# Mutating a minibinder against ribosomal RNA small subunit methyltransferase D

Target, from a Gammaproteobacteria bacterium: MTTKGKIRIIGGRYRGRKISVVHEEIRPTSDRVRETLFNWLNPKLVNKSCLDLFAGTGILGIEALSRGAKKVVFVDHRQDIVSEIKNQVTTLQLKNASVIFSDSLSYLENPKHLDPFDIIFLDPPFGVYSLEKLLEHIDKTKSLKPQGMVYYEFSQPLQKKMISNSWDNYRESHAGNVYYGLLTKKTLNKI

Starting binder: MKSWKDMTPQERKIAFEKPYFEALRIVFRAEQDGLITEEEADELANSLQGIRKAFLRIEKRLAQ

This is the structural model for those sequences.
């Protein structure tokens, strides 16, 4: 089935504006999940840098810009996705959006492309990536600022024991079989 | 390895996509290391995506 439709920006400066969903195989984050996520982040987004590391439709990064993020970097491995996000950024006249054609892990590991971010969105293809491995890469590459947050969206609940050594579980919820939440980096050895 | 006929559509998709993403990572790392040019990396990445698109079209037909 070819799904052509629109996703509404829920809040912020561009509330009510819509972006197109032109690729049927891309699952956009539902309105309910996005509303919950951005309620958790409000007002922490203002003047913050965000990375949408598995951008897809780009709705997470676009919503962040609408709500006052300083900048968003979008990464996707598909050139047609990157082109569509660039079109949306131009159409909405969004400032401080960079759209990168790259593999997500290669992007994290490339020192030329990394300034640390305040917030990283992780919505990878289900079953292909391990959250634990993604968090390890974020730590190793120093991609997240101190007191930064990671949003995750996965098809299975997070196992607490796998993240408790380096990360705090700030928020978590689910909608059907979609499990999502916010993690913060533990402040270890702070005096 | 489980036979394709014995896999669910989701299992086949994961089995295809894991090596696809591994190949993409190699391509972009080679470009970052200066072994290939940006144009060569784009060509390889777009070719891999063409193969993935063909796979997805076949999976859509099989779901009928």
């Amino acid at each position: 089935m070819t799904t052509k439709g629109k996703i509404r920006i829920i809040g912020g400066r561009y509330r009510g504006r819509k972006i197109s969903v032109v690729h049927e195989e891309i699952r956009p984050t539902s309105d309910r999940v996005r509303e919950t996520l951005f309620n958790w982040l409000n007002p922490k987004l203002v003047n913050k840098s965000c990375l949408d590391l598995f951008a897809g439709t780009g709705i997470l990064g676009i919503e962040a810009l609408s709500r006052g993020a300083k900048k968003v970097v979008f990464v996707d491995h598909r050139q047609d996705i990157v082109s569509e996000i660039k079109n949306q950024v131009t159409t909405l006249q969004l400032k401080n959006a960079s759209v990168i054609f790259s593999d997500s892990l290669s992007y994290l590991e490339n020192p030329k492309h990394l300034d640390p971010f305040d917030i990283i969105f992780l919505d990878p293809p289900f079953g292909v990536y391990s959250l634990e491995k993604l968090l390890e890469h974020i730590d190793k590459t120093k991609s997240l600022k101190p007191q930064g947050m990671v949003y995750y969206e996965f098809s299975q609940p997070l196992q607490k024991k796998m993240i408790s050594n380096s990360w705090d579980n700030y928020r978590e919820s689910h909608a059907g079989n979609v499990y999502y939440g916010l993690l913060t980096k533990k402040t270890l050895n702070k005096i | 390895m489980k036979s394709w006929k014995d896999m669910t559509p989701q299992e086949r998709k994961i089995a295809f996509e894991k090596p696809y993403f591994e190949a993409l990572r190699i391509v972009f790392r080679a470009e970052q290391d200066g072994l290939i040019t940006e144009e060569e990396a784009d060509e390889l990445a777009n070719s891999l995506q063409g193969i993935r698109k063909a796979f997805l079209r076949i999976e859509k037909r099989l779901a009928q």

Every structure and binding outcome here is a computational prediction, not a measurement.

## Y20E and F21H

How do Y20E and F21H affect complex formation? It is predicted to be disfavoured, so the starting binder remains the parent.

In helix 1, Y20 hydrogen-bonds to and rests against target H77, which E20 only grazes. H21 keeps the contacts of F21 with target H77, P125, V128 and Y129, adding a hydrogen bond to Y129. This patch may prefer larger, less polar rings.

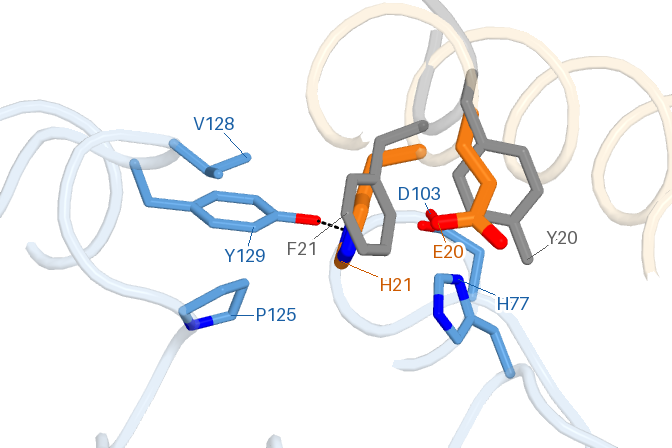
Y20E and F21H near target H77, P125, V128 and Y129, with old side chains gray, new ones orange and target residues blue. Here and below, any dashes link polar atoms that lie close in one sampled model; the description keeps to bonds found in a majority of the models.

## A41L and D42K

Does the A41L/D42K mutant retain less predicted affinity than the parent? No, it holds more and becomes the parent.

In helix 2, L41 reaches target F101, which A41 did not, while binder A45 loses that contact. D42 lay against F101, whereas K42 meets target Q79. Leucine plausibly suits the aromatic ring better than aspartate, though neither mutation is tested alone.

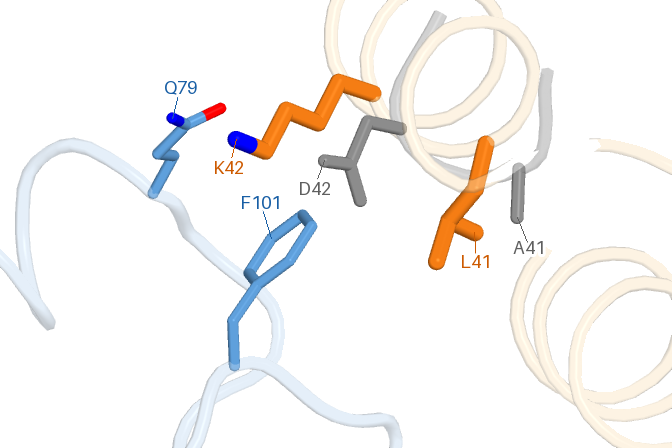
A41L and D42K beside target Q79 and F101.

## F21Y and Q49E

Do F21Y and Q49E impair binding? No, predicted binding stays about the same, and the parent stands.

Y21 keeps the contacts of F21. In helix 2, Q49 leans on target R78; E49 adds a salt bridge there but sits near the like-charged target E25. Attraction and repulsion may cancel.

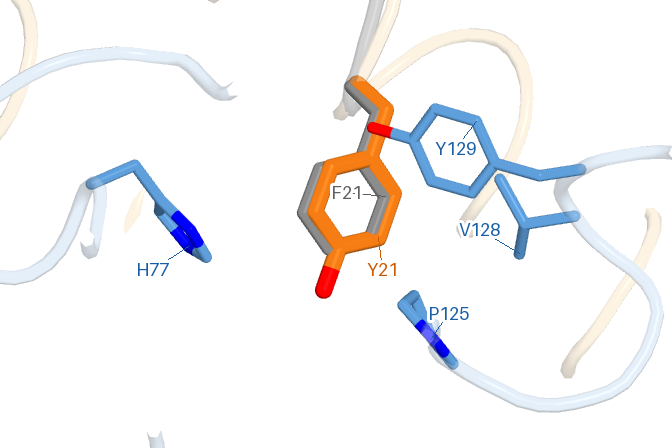
F21Y among target H77, P125, V128 and Y129.

## Q32L and R52E

Does the Q32L/R52E mutant hold the target more tightly? Seemingly not; its predicted grip loosens.

Q32 in helix 1 touches target S106 and N110 and hydrogen-bonds to the S106 backbone. Leucine cannot make that bond and keeps only N110. In helix 2, R52E removes a positive charge near target R78, yet E52 scarcely reaches R78 or H77, so no salt bridge compensates.

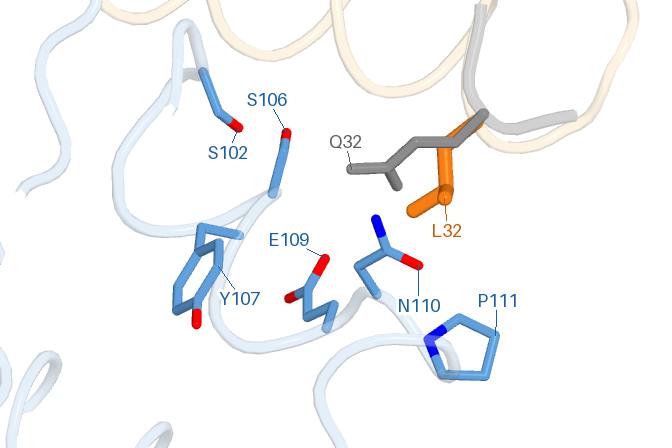
Q32L near target S106 and N110.

## R25N and F28Y

Do R25N and F28Y tend to improve or spoil binding? They are predicted to spoil it severely.

In the parent's helix 1, R25 contacts target D103, L105 and S106 and salt-bridges to E109, while F28 covers target F101, S102 and D103. The mutant cannot be placed reliably on the target. Asparagine's lack of reach and charge, or a poorly accommodated tyrosine hydroxyl, could be responsible.

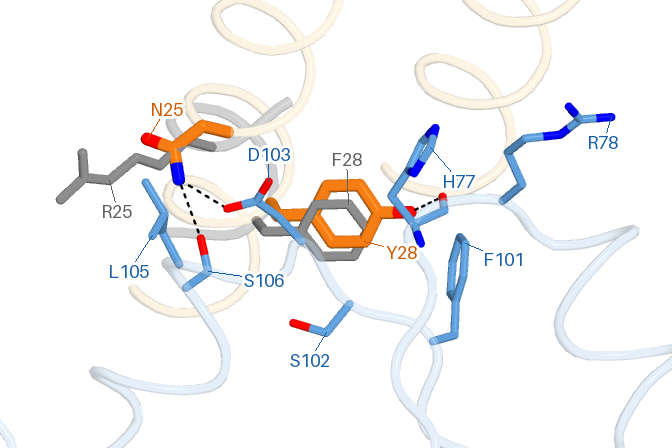
R25N and F28Y near target F101, S102, D103, L105 and S106.

## K18Y and L24E

What do K18Y and L24E do to complex formation? It is predicted to be strongly disfavoured.

In helix 1, K18 touches target V128, but Y18 finds no lasting partner. Binder E24 keeps the contact of L24 with target H77 and adds a hydrogen bond, while binder Y20 loses its own bond to H77 and F21 loses target Y129. A charge here may unsettle the surrounding packing.

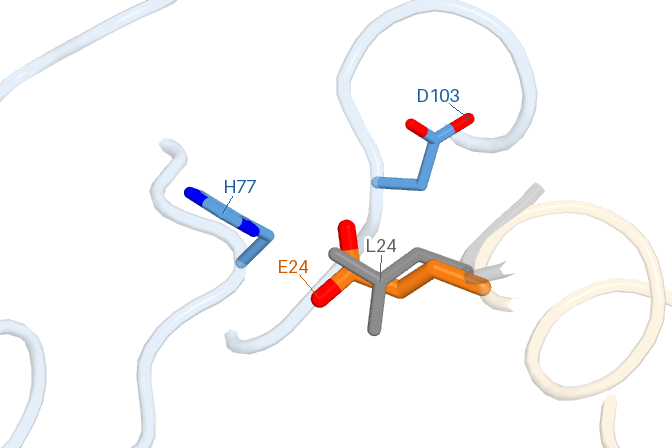
L24E beside target H77 and D103.

## K18M and Y20P

Does the K18M/Y20P mutant retain less predicted affinity than the parent? Yes, far less.

No dependable bound arrangement emerges, so what replaces the K18 contact with target V128 and the Y20 contact with target H77 is unknown. Proline removes the hydrogen-bonding ring and may also distort helix 1.

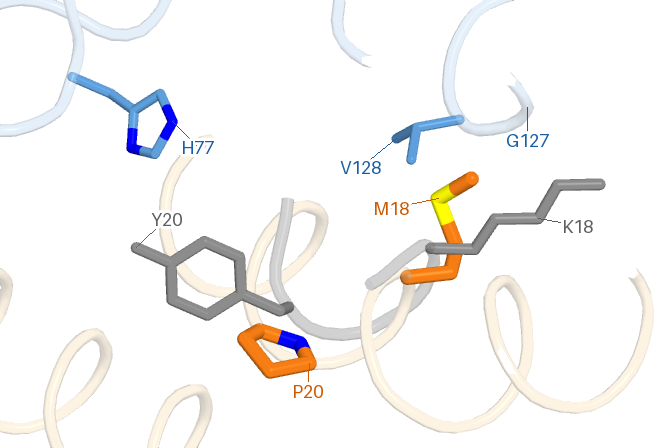
K18M and Y20P near target H77, G127 and V128.

## R52E and K60R

Do R52E and K60R impair binding? Yes, predicted binding is impaired.

In helix 2, R60 preserves the salt bridge from K60 to target E24. E52 again only brushes target H77 and R78. Removing the apparent repulsion between R52 and R78 should help on charge alone, so these contacts leave the loss unexplained.

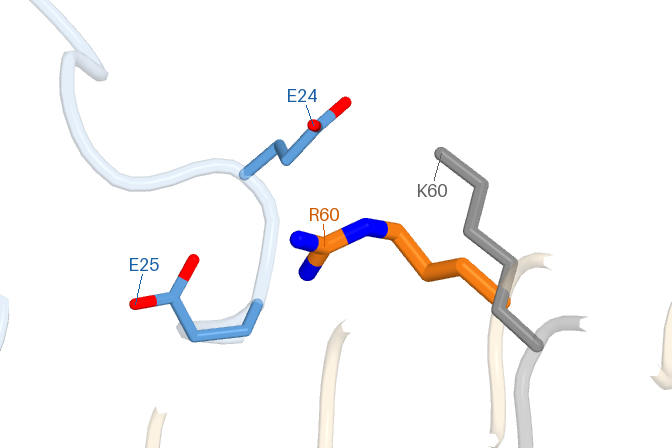
K60R near target E24 and E25.

## R52Q and L56I

Does the R52Q/L56I mutant hold on more tightly? Seemingly not; its modelled grip weakens.

In helix 2, I56 rests against target E25 as L56 did. Neutral Q52 hardly reaches target H77 or R78. Every mutant replacing R52 fares worse, hinting that its long side chain is useful, although each carries another mutation.

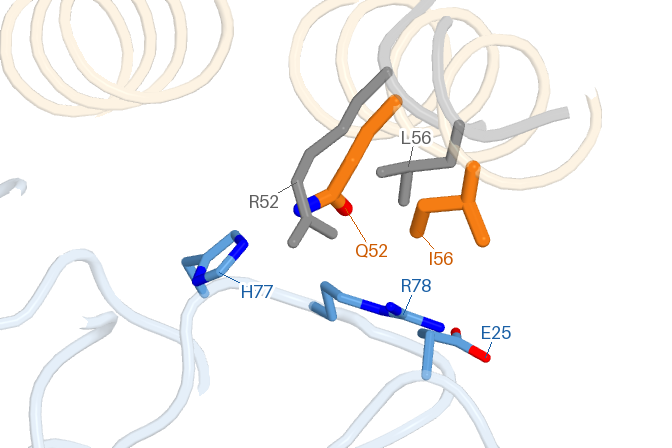
R52Q and L56I near target E25, H77 and R78.

## L24I and K53R

Do L24I and K53R tend to improve or spoil binding? They are predicted to improve it, and both enter the parent.

In helix 1, I24 retains target H77 and adds D103, so its branched, nonpolar shape may fit better. In helix 2, K53 salt-bridged to target D80 but lay near the like-charged R78; R53 has no persistent contact in this model. Either mutation could supply the gain.

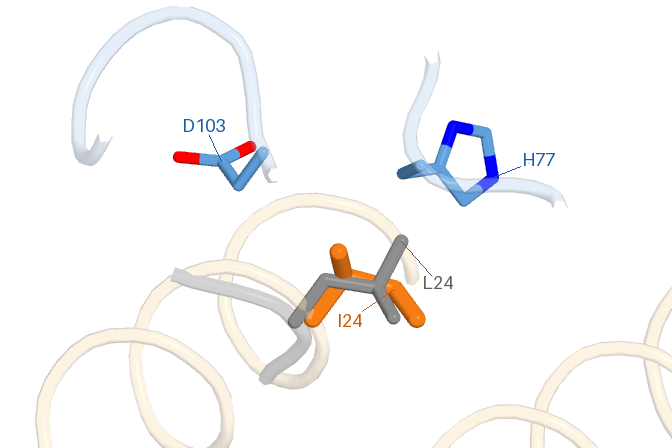
L24I beside target H77 and D103.

## I14F and K42Q

How do I14F and K42Q affect complex formation? It is predicted to be heavily disfavoured.

In helix 1, F14 meets target G127 as I14 did, but binder K18 loses target V128, perhaps displaced by the bulkier ring. In helix 2, K42 lay against target Q79, whereas the shorter Q42 only skims Q79 and F101.

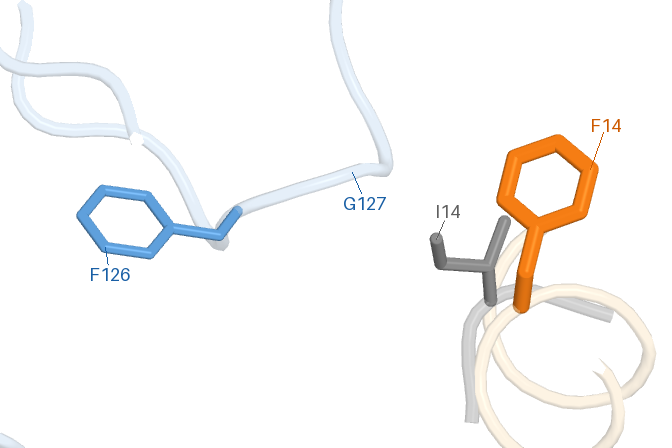
I14F beside target F126 and G127.

## F21Y and E22K

Does the F21Y/E22K mutant retain less predicted affinity than the parent? No, it holds more, and both mutations are carried forward.

Y21 keeps target H77, P125, V128 and Y129. Its helix 1 neighbour at position 22 has no stable target contact as either glutamate or lysine. The contacts do not explain the gain. Extra positive charge might suit nearby target acids, but E22K is never tested alone.

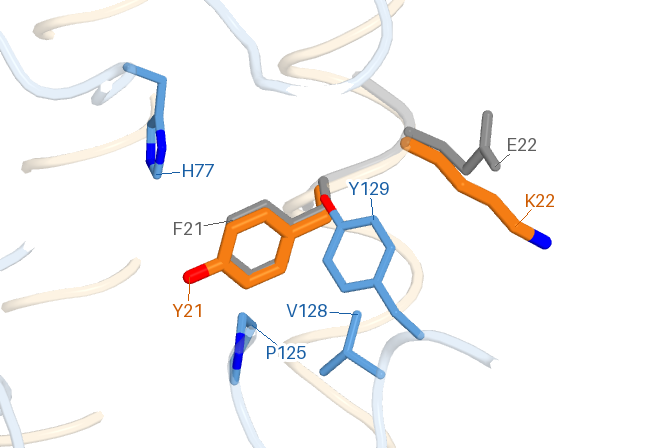
F21Y and E22K, with target H77, P125, V128 and Y129.

## E31N and Q49E

Do E31N and Q49E impair binding? No, predicted binding is left essentially intact, and the parent stays.

Position 31 in helix 1 has no regular target partner before or after. E49 still touches target R78, but loses the hydrogen bond from Q49 to target D80 and lies near the acidic target E25. Those changes appear tolerable here.

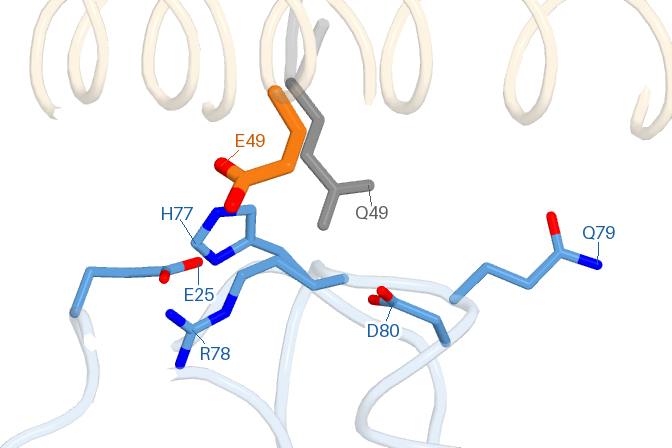
Q49E near target E25, R78 and D80.

## R29K and A30M

Does the R29K/A30M mutant hold on more tightly? Seemingly not; its predicted grip stays similar, and neither mutation is kept.

In helix 1, K29 reproduces the contact of R29 with target S106 and its salt bridge to E109, suggesting either positive side chain serves. Neither A30 nor M30 engages the target consistently.

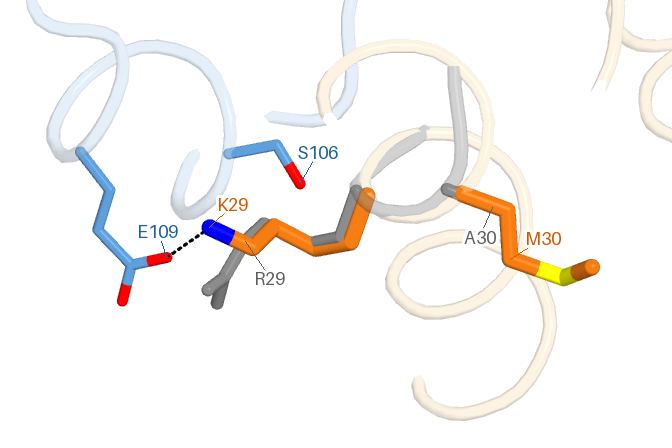
R29K and A30M, with target S106 and E109.

## A15E and A30M

Do A15E and A30M tend to improve or spoil binding? They are predicted to do neither, leaving the parent unchanged.

Both helix 1 positions lack lasting target contacts before and after. Binder K18 loses target V128 at no evident cost, so that contact alone probably does not explain the earlier large losses.

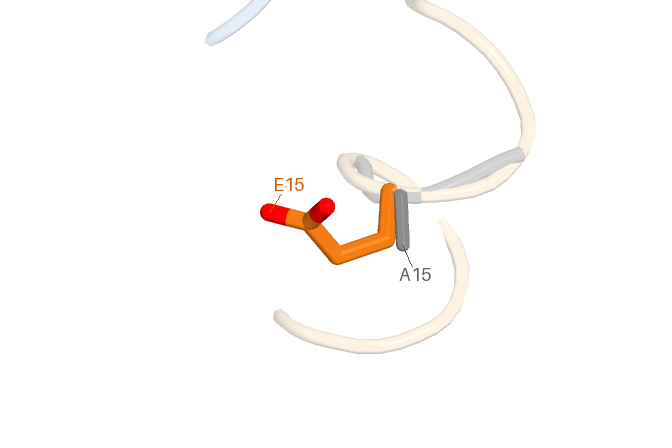
A15E, with no target residue close enough to be drawn.

## Q49E and K60R

What do Q49E and K60R do to complex formation? It is predicted to be disfavoured.

E49 trades the hydrogen bond to target D80 for a salt bridge to target R78, again near the like-charged target E25. R60 keeps the bridge to target E24. Q49E appeared in neutral mutants and K60R only in weaker ones, which casts suspicion on K60R without isolating it.

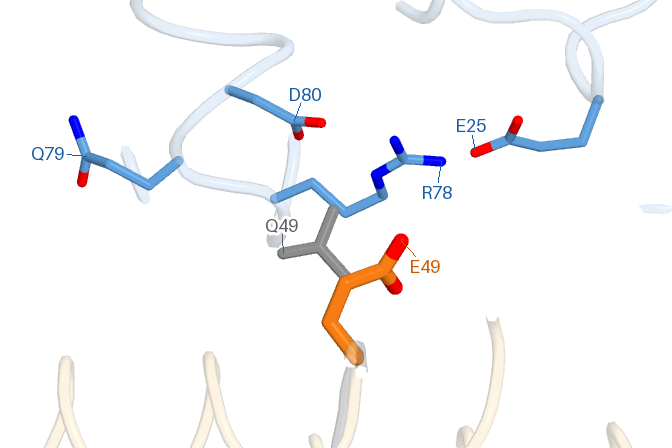
Q49E near target E25, R78 and D80.

## What this target wants from a binder

The best design carries F21Y, E22K, L24I, A41L, D42K and K53R and is predicted to bind far better than the start: MKSWKDMTPQERKIAFEKPYYKAIRIVFRAEQDGLITEEELKELANSLQGIRRAFLRIEKRLAQ

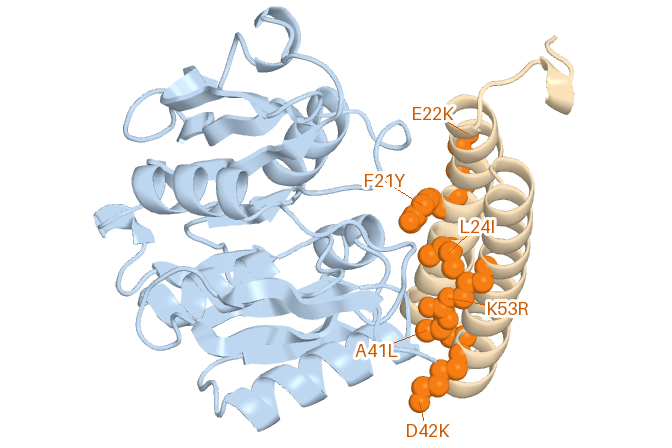
The final complex, with the target pale blue, the binder pale orange and side chains that differ from the start as orange spheres.

The predictions favor a helix 1 that surrounds target H77 with aromatic and nonpolar side chains: Y20 for its hydrogen bond, tyrosine or phenylalanine at 21, I24, and F28, which also covers target F101. They favor positive charges at binder 25 and 29 facing target E109, and polar Q32 beside target N110.

In helix 2, they favor nonpolar L41 against target F101, long K42 beside target Q79, and keeping Q49 and R52 near target R78. Positive side chains suit the nearby acids: in the final model, R53 salt-bridges to target E25 and D80, and K60 to target E24.

Since mutations come in pairs, individual blame is uncertain. The predictions argue against acid or proline at binder 20, acid at 24, bulky rings at 14 and 18, shorter side chains at 25, 42 or 52, leucine at 32 and arginine at 60.